The site on this bacterial DUF2249 domain-containing protein posed a problem of mixed chemistry. Its largely helical surface set aromatic rings among glutamines and glutamates, so an antibody Fv had to cover nonpolar faces while leaving polar groups with hydrogen-bond partners.

Target sequence: MNQQTFRANIDVRSIRPQERHPLIFRTFYELEPGEALLLTNDHDPKPLYYQFQQEQGENFNWQYLEEGPEIWQVQISKLG

Starting Fv: VH: QVQLVQSGGGVVQPGRSLKLSCLASGYPFAYYAMNWVKQRPGRGLEWIGRIIVGGGSTHYNQDFKDRFTISRDKSKNTLYLQMNSLRPEDTAVYYCARIYLLALADWGQGTLVTVSS VL: DIQMTQSPSTLSASVGDRVTITCKASENILFLLSWYQQKPGKAPKLLIYGASNLQTGVPSRFSGSGSGTDFTLTISSLQPDDFATYYCGQLLELPYTFGQGTKVEVK

Structure prediction before any mutation:
Amino acid sequence: MNQQTFRANIDVRSIRPQERHPLIFRTFYELEPGEALLLTNDHDPKPLYYQFQQEQGENFNWQYLEEGPEIWQVQISKLG
Amino acid sequence: QVQLVQSGGGVVQPGRSLKLSCLASGYPFAYYAMNWVKQRPGRGLEWIGRIIVGGGSTHYNQDFKDRFTISRDKSKNTLYLQMNSLRPEDTAVYYCARIYLLALADWGQGTLVTVSS
Amino acid sequence: DIQMTQSPSTLSASVGDRVTITCKASENILFLLSWYQQKPGKAPKLLIYGASNLQTGVPSRFSGSGSGTDFTLTISSLQPDDFATYYCGQLLELPYTFGQGTKVEVK
């Protein structure tokens, strides 16, 4: 039994830069409260964290699952 | 392309109210926070506040919190600024704006509000 | 509140000049600084986001640098279209704040 169920896995390493933001934010918008997406990157996606703050305020949770150096993974959960 | 088309300005006497509108197109309006920015004649830019995604929580610059209210109608893709108890120092151009990629990337054309007797 | 201080307030320059505008934040704003251009009667136009990233459609003669508290906008070779007022802005912390502007005018 998984403690957290991911509704989507987004590996940005395989996505064109200009397509990343629209895909990530559409996916997050479509989550129900309590659901999460998993984001995978080859670098710390810290700029995305600030984009979530600017768009969502405090309505999200950000948890690193893997912190590099080669693979970075973040769980992004919808709170409200 | 992203467009923010503003309306609702004008000349009003002190103590009156106005409601500004900002009609959005070219992007999924409901997915993004929206912001209002003030610019007094010959002066710099001043952030008024925002309305965030989801339940529509709002955050304000302290200078405006008591008199200005931000709202939106997702079904009409329209952002609003309700301005009450207007004062001469509220004379300014008011911009709606959307943050994209860490900056205010998309701006409306501005709406002039003039408060004078 | 985070105060943003630009210098100079006014800058006289000729076409072809290298122009440098600075912006200082009263607190560390990381890389969350943007630069805007504004011409009379028009809305601000985004030039640089995230301190150093060029917005789509902005000429490559514009560049941004810096992090933390000290930031610079550079125009490598000023063109006639570049006479305008320039603002920096921080989007790290509410209230979002802007510099007072730098007017670049014909020498």

All structures were computed, and all outcomes were judged from those modelled interfaces rather than measured. Heavy- and light-chain residues carry the prefixes H: and L:, and unprefixed residues belong to the target. Numbering is sequential along each chain. Each trial was compared with the baseline, the best design up to that point.

Trial 1 combined H:A33Y in CDR-H1 with H:L102F in CDR-H3. H:Ala33 lay against Glu55 and hydrogen-bonded to it through its backbone, while H:Leu102 contacted Tyr50 and Gln51. Relative to the starting design, the pair sharply lowered predicted affinity. No reliable binding mode emerged. Either ring may have crowded a close-fitting position.

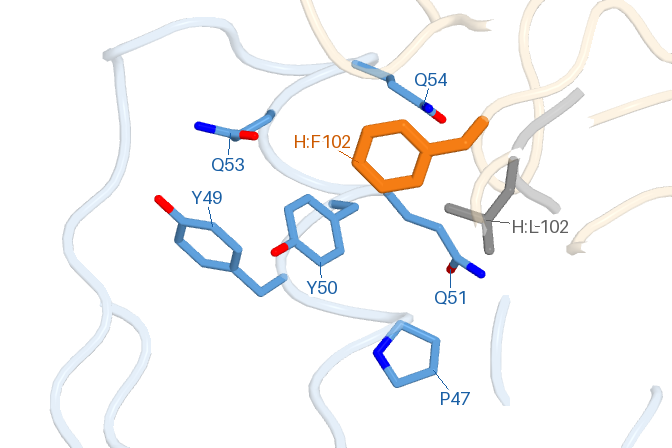
H:L102F, overlaid on the earlier design's pose near Tyr50 and Gln51, with the old side chain gray, the new one orange and target residues blue. The close-ups each come from a single predicted structure, whose polar contacts are dashed; only those that persist from model to model count as bonds in the text.

Trial 2 introduced H:Y100K, replacing a CDR-H3 tyrosine that rested against His21. The variant looked like a far worse binder than the baseline and could not be placed with confidence. A flexible, charged chain was probably a poor substitute for a ring beside the imidazole.

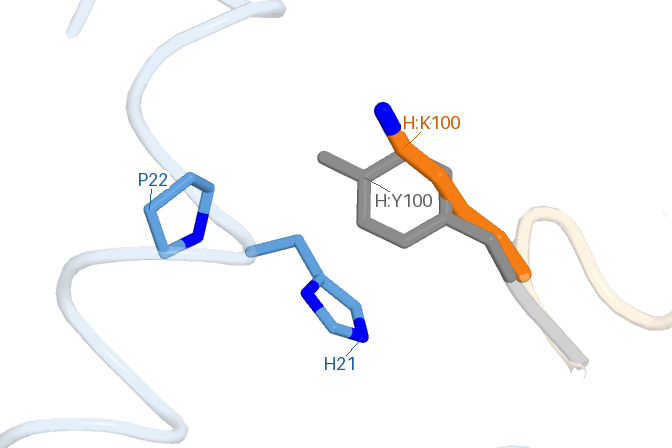
H:Y100K with His21 and Pro22.

Trial 3 modified the binder through H:Y100V and, in CDR-L1, L:F31Y. The original rings touched His21 and the Pro47–Tyr50 patch, respectively. Predicted affinity fell steeply, and the pose was uncertain. Valine may have been too short for His21, although the added light-chain hydroxyl could also have contributed.

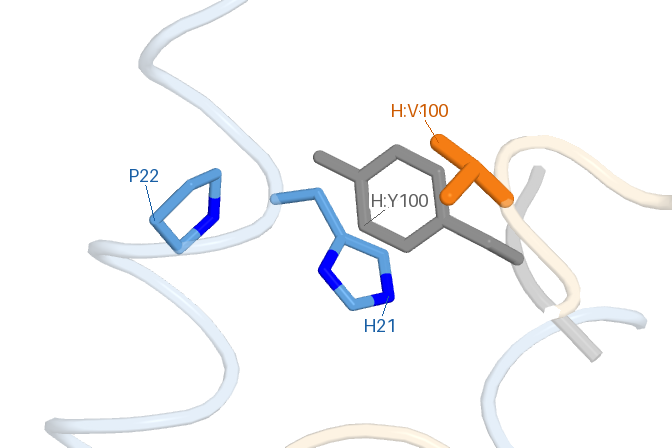
H:Y100V with His21 and Pro22.

Trial 4 paired H:Y100W, at the His21 contact, with L:L92I, at a CDR-L3 leucine touching Tyr50. In the model, the binder held the target far less avidly, with no dependable pose. Retaining an aromatic ring and a hydrophobic chain was insufficient, which suggested that shape mattered at one or both positions.

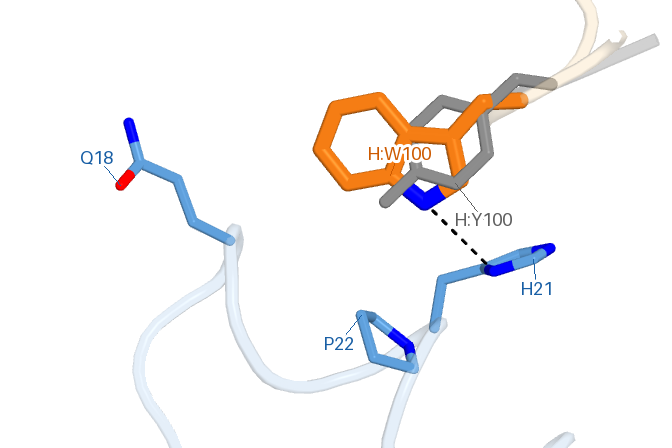
H:Y100W with Gln18, His21 and Pro22.

Trial 5 tested H:V53T and L:L30Y. H:Val53 in CDR-H2 contacted Tyr29 and Gln56 and shared a backbone hydrogen bond with Glu55, while L:Leu30 touched Tyr50. These mutations lowered predicted affinity from the baseline. Both added a hydroxyl at a nonpolar contact, but without a trustworthy pose the cause remained open.

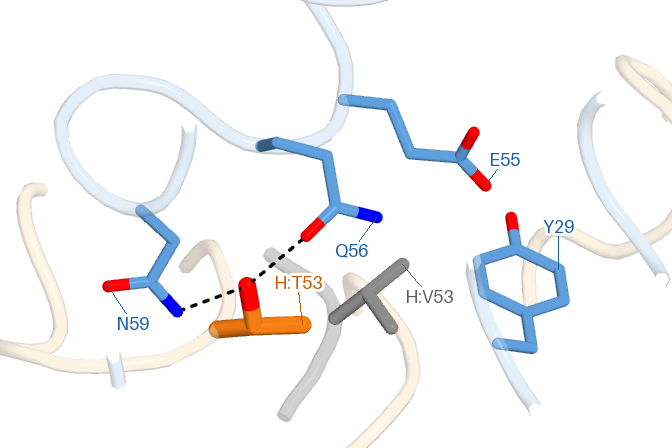
H:V53T with Tyr29, Glu55, Gln56 and Asn59.

Trial 6 combined H:G55I and L:L91G. H:Gly55 in CDR-H2 had no consistent target contact, whereas L:Leu91 lay against Gln54 and bonded to it through its backbone. The variant looked like a much better binder in the prediction and became the baseline. H:Ile55 reached Asn59, and L:Gly91 kept the hydrogen bond. H:Tyr31 gained a backbone bond to Gln56, and H:Tyr32 gained contacts with Phe25 and Glu55. Meanwhile, H:Ala33 and H:Val53 lost their bonds to Glu55, and H:Val53 left Tyr29. Added bulk at one position and relief at another may have reseated the Fv, though neither mutation was isolated.

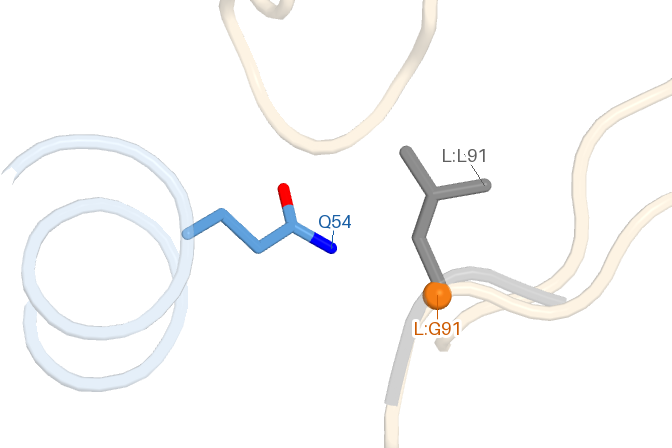
L:L91G with Gln54.

Trial 7 modified CDR-H3 through H:L101S. In the new baseline, H:Leu101 touched His21 and made a backbone hydrogen bond to Glu55. Predicted affinity rose, and the mutation was carried forward. Serine kept the bond but gave up His21, and H:Tyr32 lost its contact with Glu55. The backbone seemed to be the useful part, with a small polar side chain perhaps easier to accommodate beside the carboxylate.

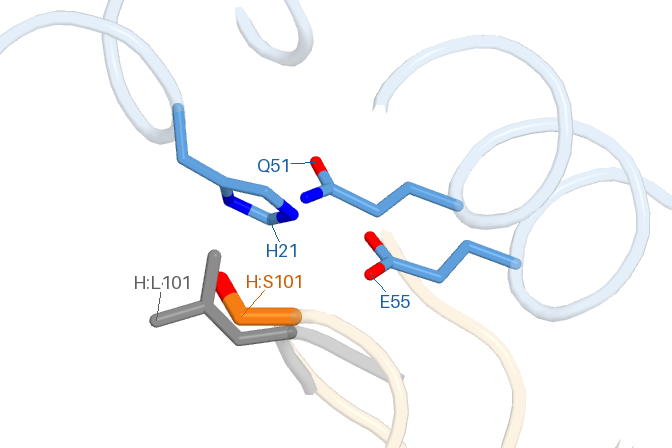
H:L101S with His21, Gln51 and Glu55.

Trial 8 introduced L:F31I and L:L92Y. Both original residues touched Tyr50, and L:Phe31 also covered Pro47. With this pair, the binder was expected to bind much less avidly. L:Ile31 made no lasting contact, L:Tyr92 stayed on Tyr50, and H:Ser57 gained a hydrogen bond to Glu58. Loss of the phenyl ring's packing was a plausible cause, although the two effects were not separated.

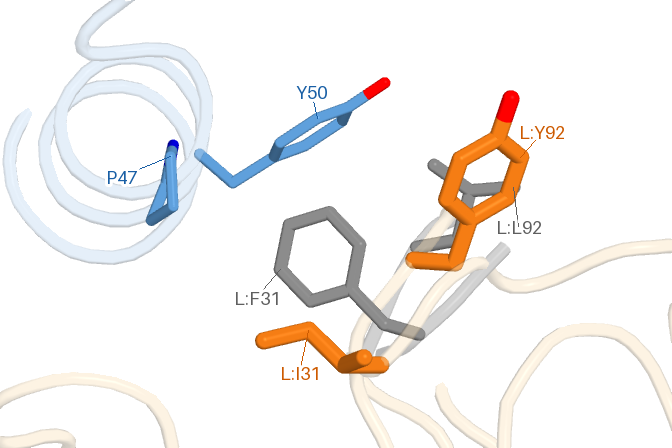
L:F31I and L:L92Y with Pro47 and Tyr50.

Trial 9 joined H:S101Q, at the backbone bond to Glu55, with L:L32A, at a leucine flanking Tyr50. Together they greatly reduced predicted affinity. H:Gln101 kept the bond and reached His21 and Gln51, but L:Ala32 no longer held Tyr50. Gln54 traded its bond with L:Gly91 for bonds with L:Leu92 and L:Tyr96 and a contact with H:Leu102, while H:Tyr32 left Phe25. The new interactions apparently did not offset the exposure of Tyr50, the renewed bulk at H:101, or both.

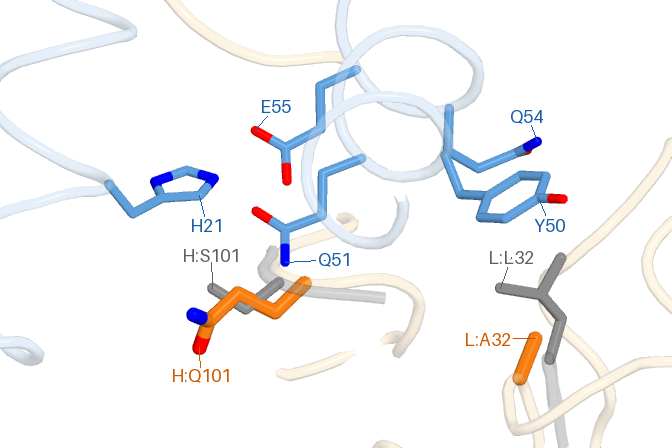
H:S101Q and L:L32A with His21, Tyr50, Gln51, Gln54 and Glu55.

Trial 10 combined L:L30Y with L:Y96F. L:Leu30 contacted Tyr50, and L:Tyr96 in CDR-L3 only grazed Gln54. The modelled variant looked like a worse binder than the baseline. It adopted a different pose, with L:Tyr30 on Pro47 and L:Phe96 on Glu55. L:L30Y had now appeared in two unfavorable pairs, hinting that leucine suited the position better.

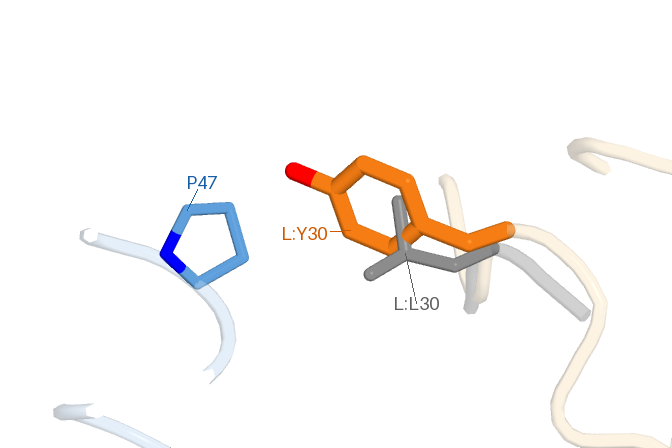
L:L30Y with Pro47, the old binder overlaid on the new pose.

Trial 11 modified the binder through H:H59R and L:L32R. H:His59 lay against Glu58 and hydrogen-bonded to it, while L:Leu32 touched Tyr50. Predicted affinity dropped markedly, and no credible pose was found. Arginine could in principle pair with Glu58, but any such benefit may have been outweighed by a bulky charge in the nonpolar cluster around Tyr50.

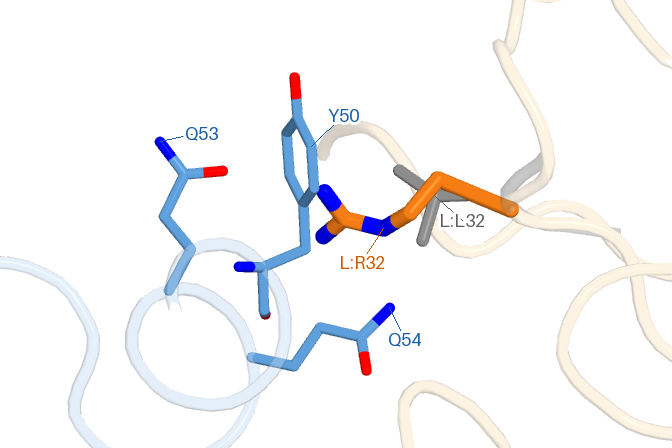
L:L32R, overlaid on the earlier design's pose, with Tyr50, Gln53 and Gln54.

Trial 12 paired H:A103S with L:L92F. H:Ala103 in CDR-H3 made marginal contact with Gln54, and L:Leu92 rested on Tyr50. The resulting binder was predicted to bind less avidly. H:Ser103 remained marginal, and L:Phe92 only brushed Tyr50. The rigid ring may have fitted less well than a flexible chain, though the serine could not be excluded as a cause.

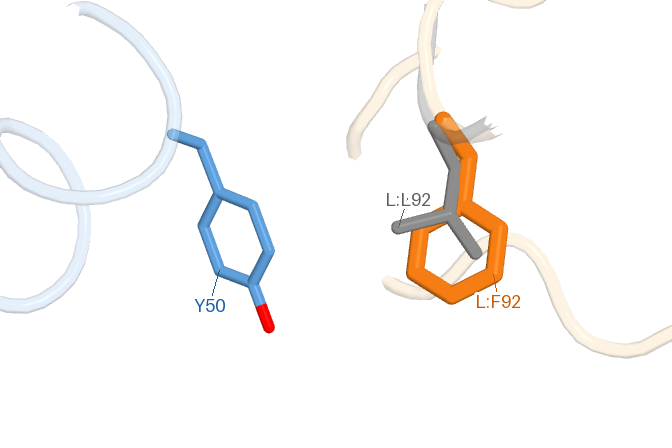
L:L92F with Tyr50.

Trial 13 tested H:A33G alone, removing the methyl group from a residue that lay against Glu55. This lowered predicted affinity relative to the baseline. Glycine scarcely reached Glu55, and H:Ile52 lost its contact with Gly57. The methyl probably filled a small space and steadied the neighboring loops, a reading also compatible with the earlier tyrosine result.

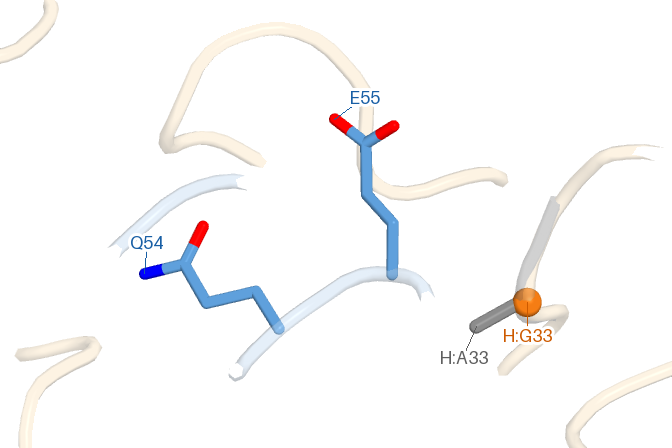
H:A33G with Gln54 and Glu55.

Trial 14 introduced H:R50Q and H:I52Y in CDR-H2. H:Arg50 hydrogen-bonded to the Gln54 backbone, and H:Ile52 contacted Gln56 and Gly57. The variant looked like a far poorer binder in the model. H:Gln50 lost the bond, H:Tyr52 spread across Glu55, Gln56 and Gly57, and H:Tyr32 left Phe25. Glutamine was probably too short to replace arginine at the backbone carbonyl, and the larger ring may have disturbed the fit.

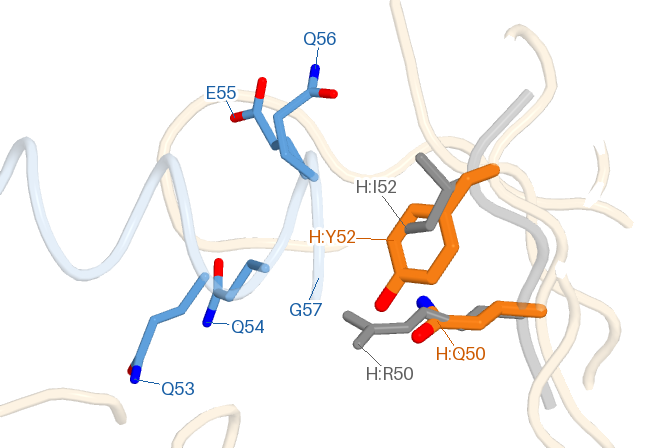
H:R50Q and H:I52Y with target residues Gln53 through Gly57.

Trial 15 modified the binder through H:A103G and L:L92K, at the alanine skirting Gln54 and the leucine on Tyr50. Predicted affinity increased, and both mutations entered the baseline. H:Gly103 still lay at the fringe of Gln54 and L:Lys92 still contacted Tyr50, so the contacts did not explain the gain. Lysine can lay its methylenes on a ring while keeping its charge solvated, and glycine may have relaxed CDR-H3, but neither was tested alone.

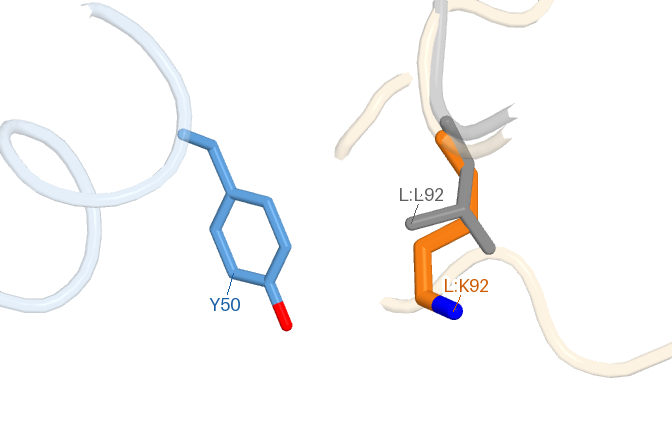
L:L92K with Tyr50.

Trial 16 introduced H:I52Q at the isoleucine spanning Gln56 and Gly57. With this mutation, the binder was expected to hold the target far less avidly. Glutamine kept Gln56 but lost Gly57. A compact, branched hydrocarbon probably fitted this turn better than an amide or the tyrosine tried earlier.

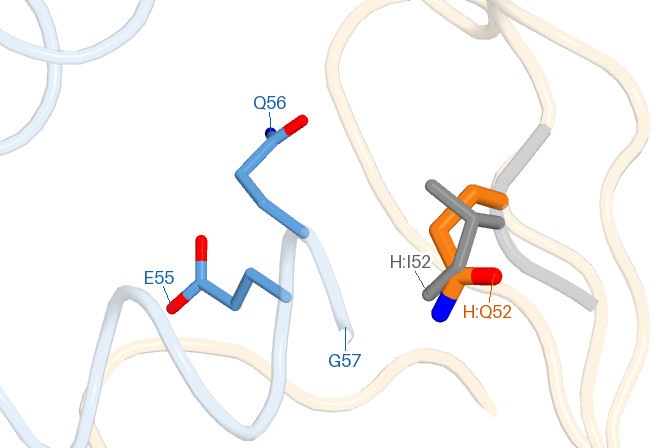
H:I52Q with Glu55, Gln56 and Gly57.

Trial 17 tested H:Y100L, again at the ring beside His21. The mutation lowered predicted affinity from the baseline, although leucine retained the contact. Taken with the lysine, valine and tryptophan variants, this suggested that the position favored a flat ring of about tyrosine's size.

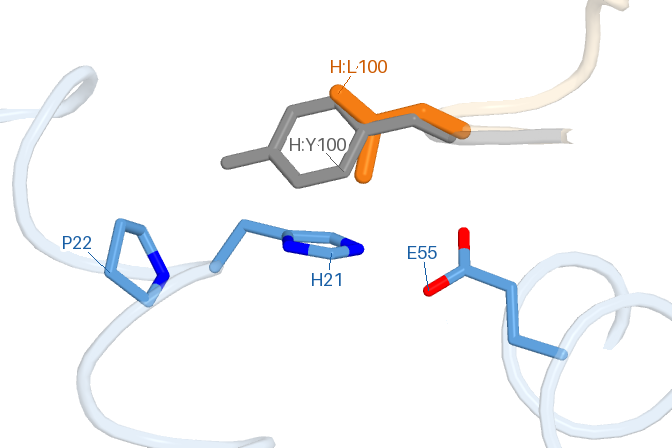
H:Y100L with His21, Pro22 and Glu55.

The best design overall came from trial 15 and carried H:G55I, H:L101S, H:A103G, L:L91G and L:L92K. It was predicted to bind far better than the starting Fv, with a confidently modelled interface.

Final Fv: VH: QVQLVQSGGGVVQPGRSLKLSCLASGYPFAYYAMNWVKQRPGRGLEWIGRIIVGIGSTHYNQDFKDRFTISRDKSKNTLYLQMNSLRPEDTAVYYCARIYSLGLADWGQGTLVTVSS VL: DIQMTQSPSTLSASVGDRVTITCKASENILFLLSWYQQKPGKAPKLLIYGASNLQTGVPSRFSGSGSGTDFTLTISSLQPDDFATYYCGQGKELPYTFGQGTKVEVK

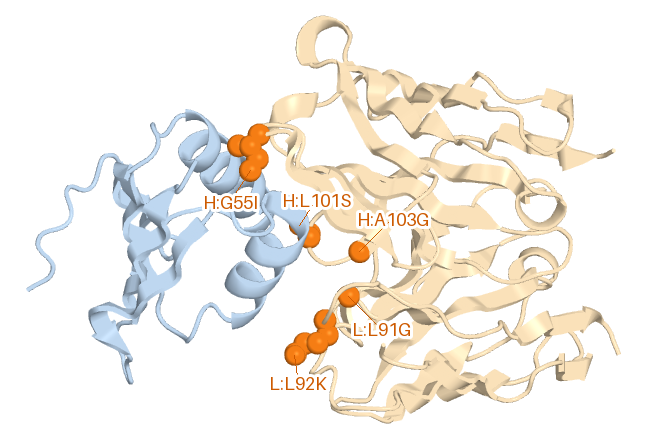
The final complex, with the target pale blue, the binder pale orange and side chains that differ from the start as orange spheres.

The predictions favored aromatic cover for the helix running from His21 to Tyr29, supplied by H:Tyr100 and H:Tyr32 at His21 and by H:Tyr31 at Arg26 and Tyr29. Around Tyr50 they favored nonpolar packing from L:Leu30, L:Phe31, L:Leu32 and H:Leu102, with lysine accepted at L:92. Gln54 and Glu55 were best met by small residues that bonded through their backbones, L:Gly91 and H:Ser101, supported by the H:Ala33 methyl and the long reach of H:Arg50. The adjoining turn suited isoleucines at H:52 and H:55, with H:His59 bonding to Glu58.

The changes to avoid, on these predictions, were replacing H:Tyr100, making H:52 polar and removing the H:33 methyl, each of which was unfavorable alone. Paired mutations argued less directly against shortening H:Arg50, adding rings at H:33, H:102, L:30 or L:92, and shrinking L:31 or L:32 or placing a charge at L:32. Additional contacts did not by themselves signal a better predicted binder.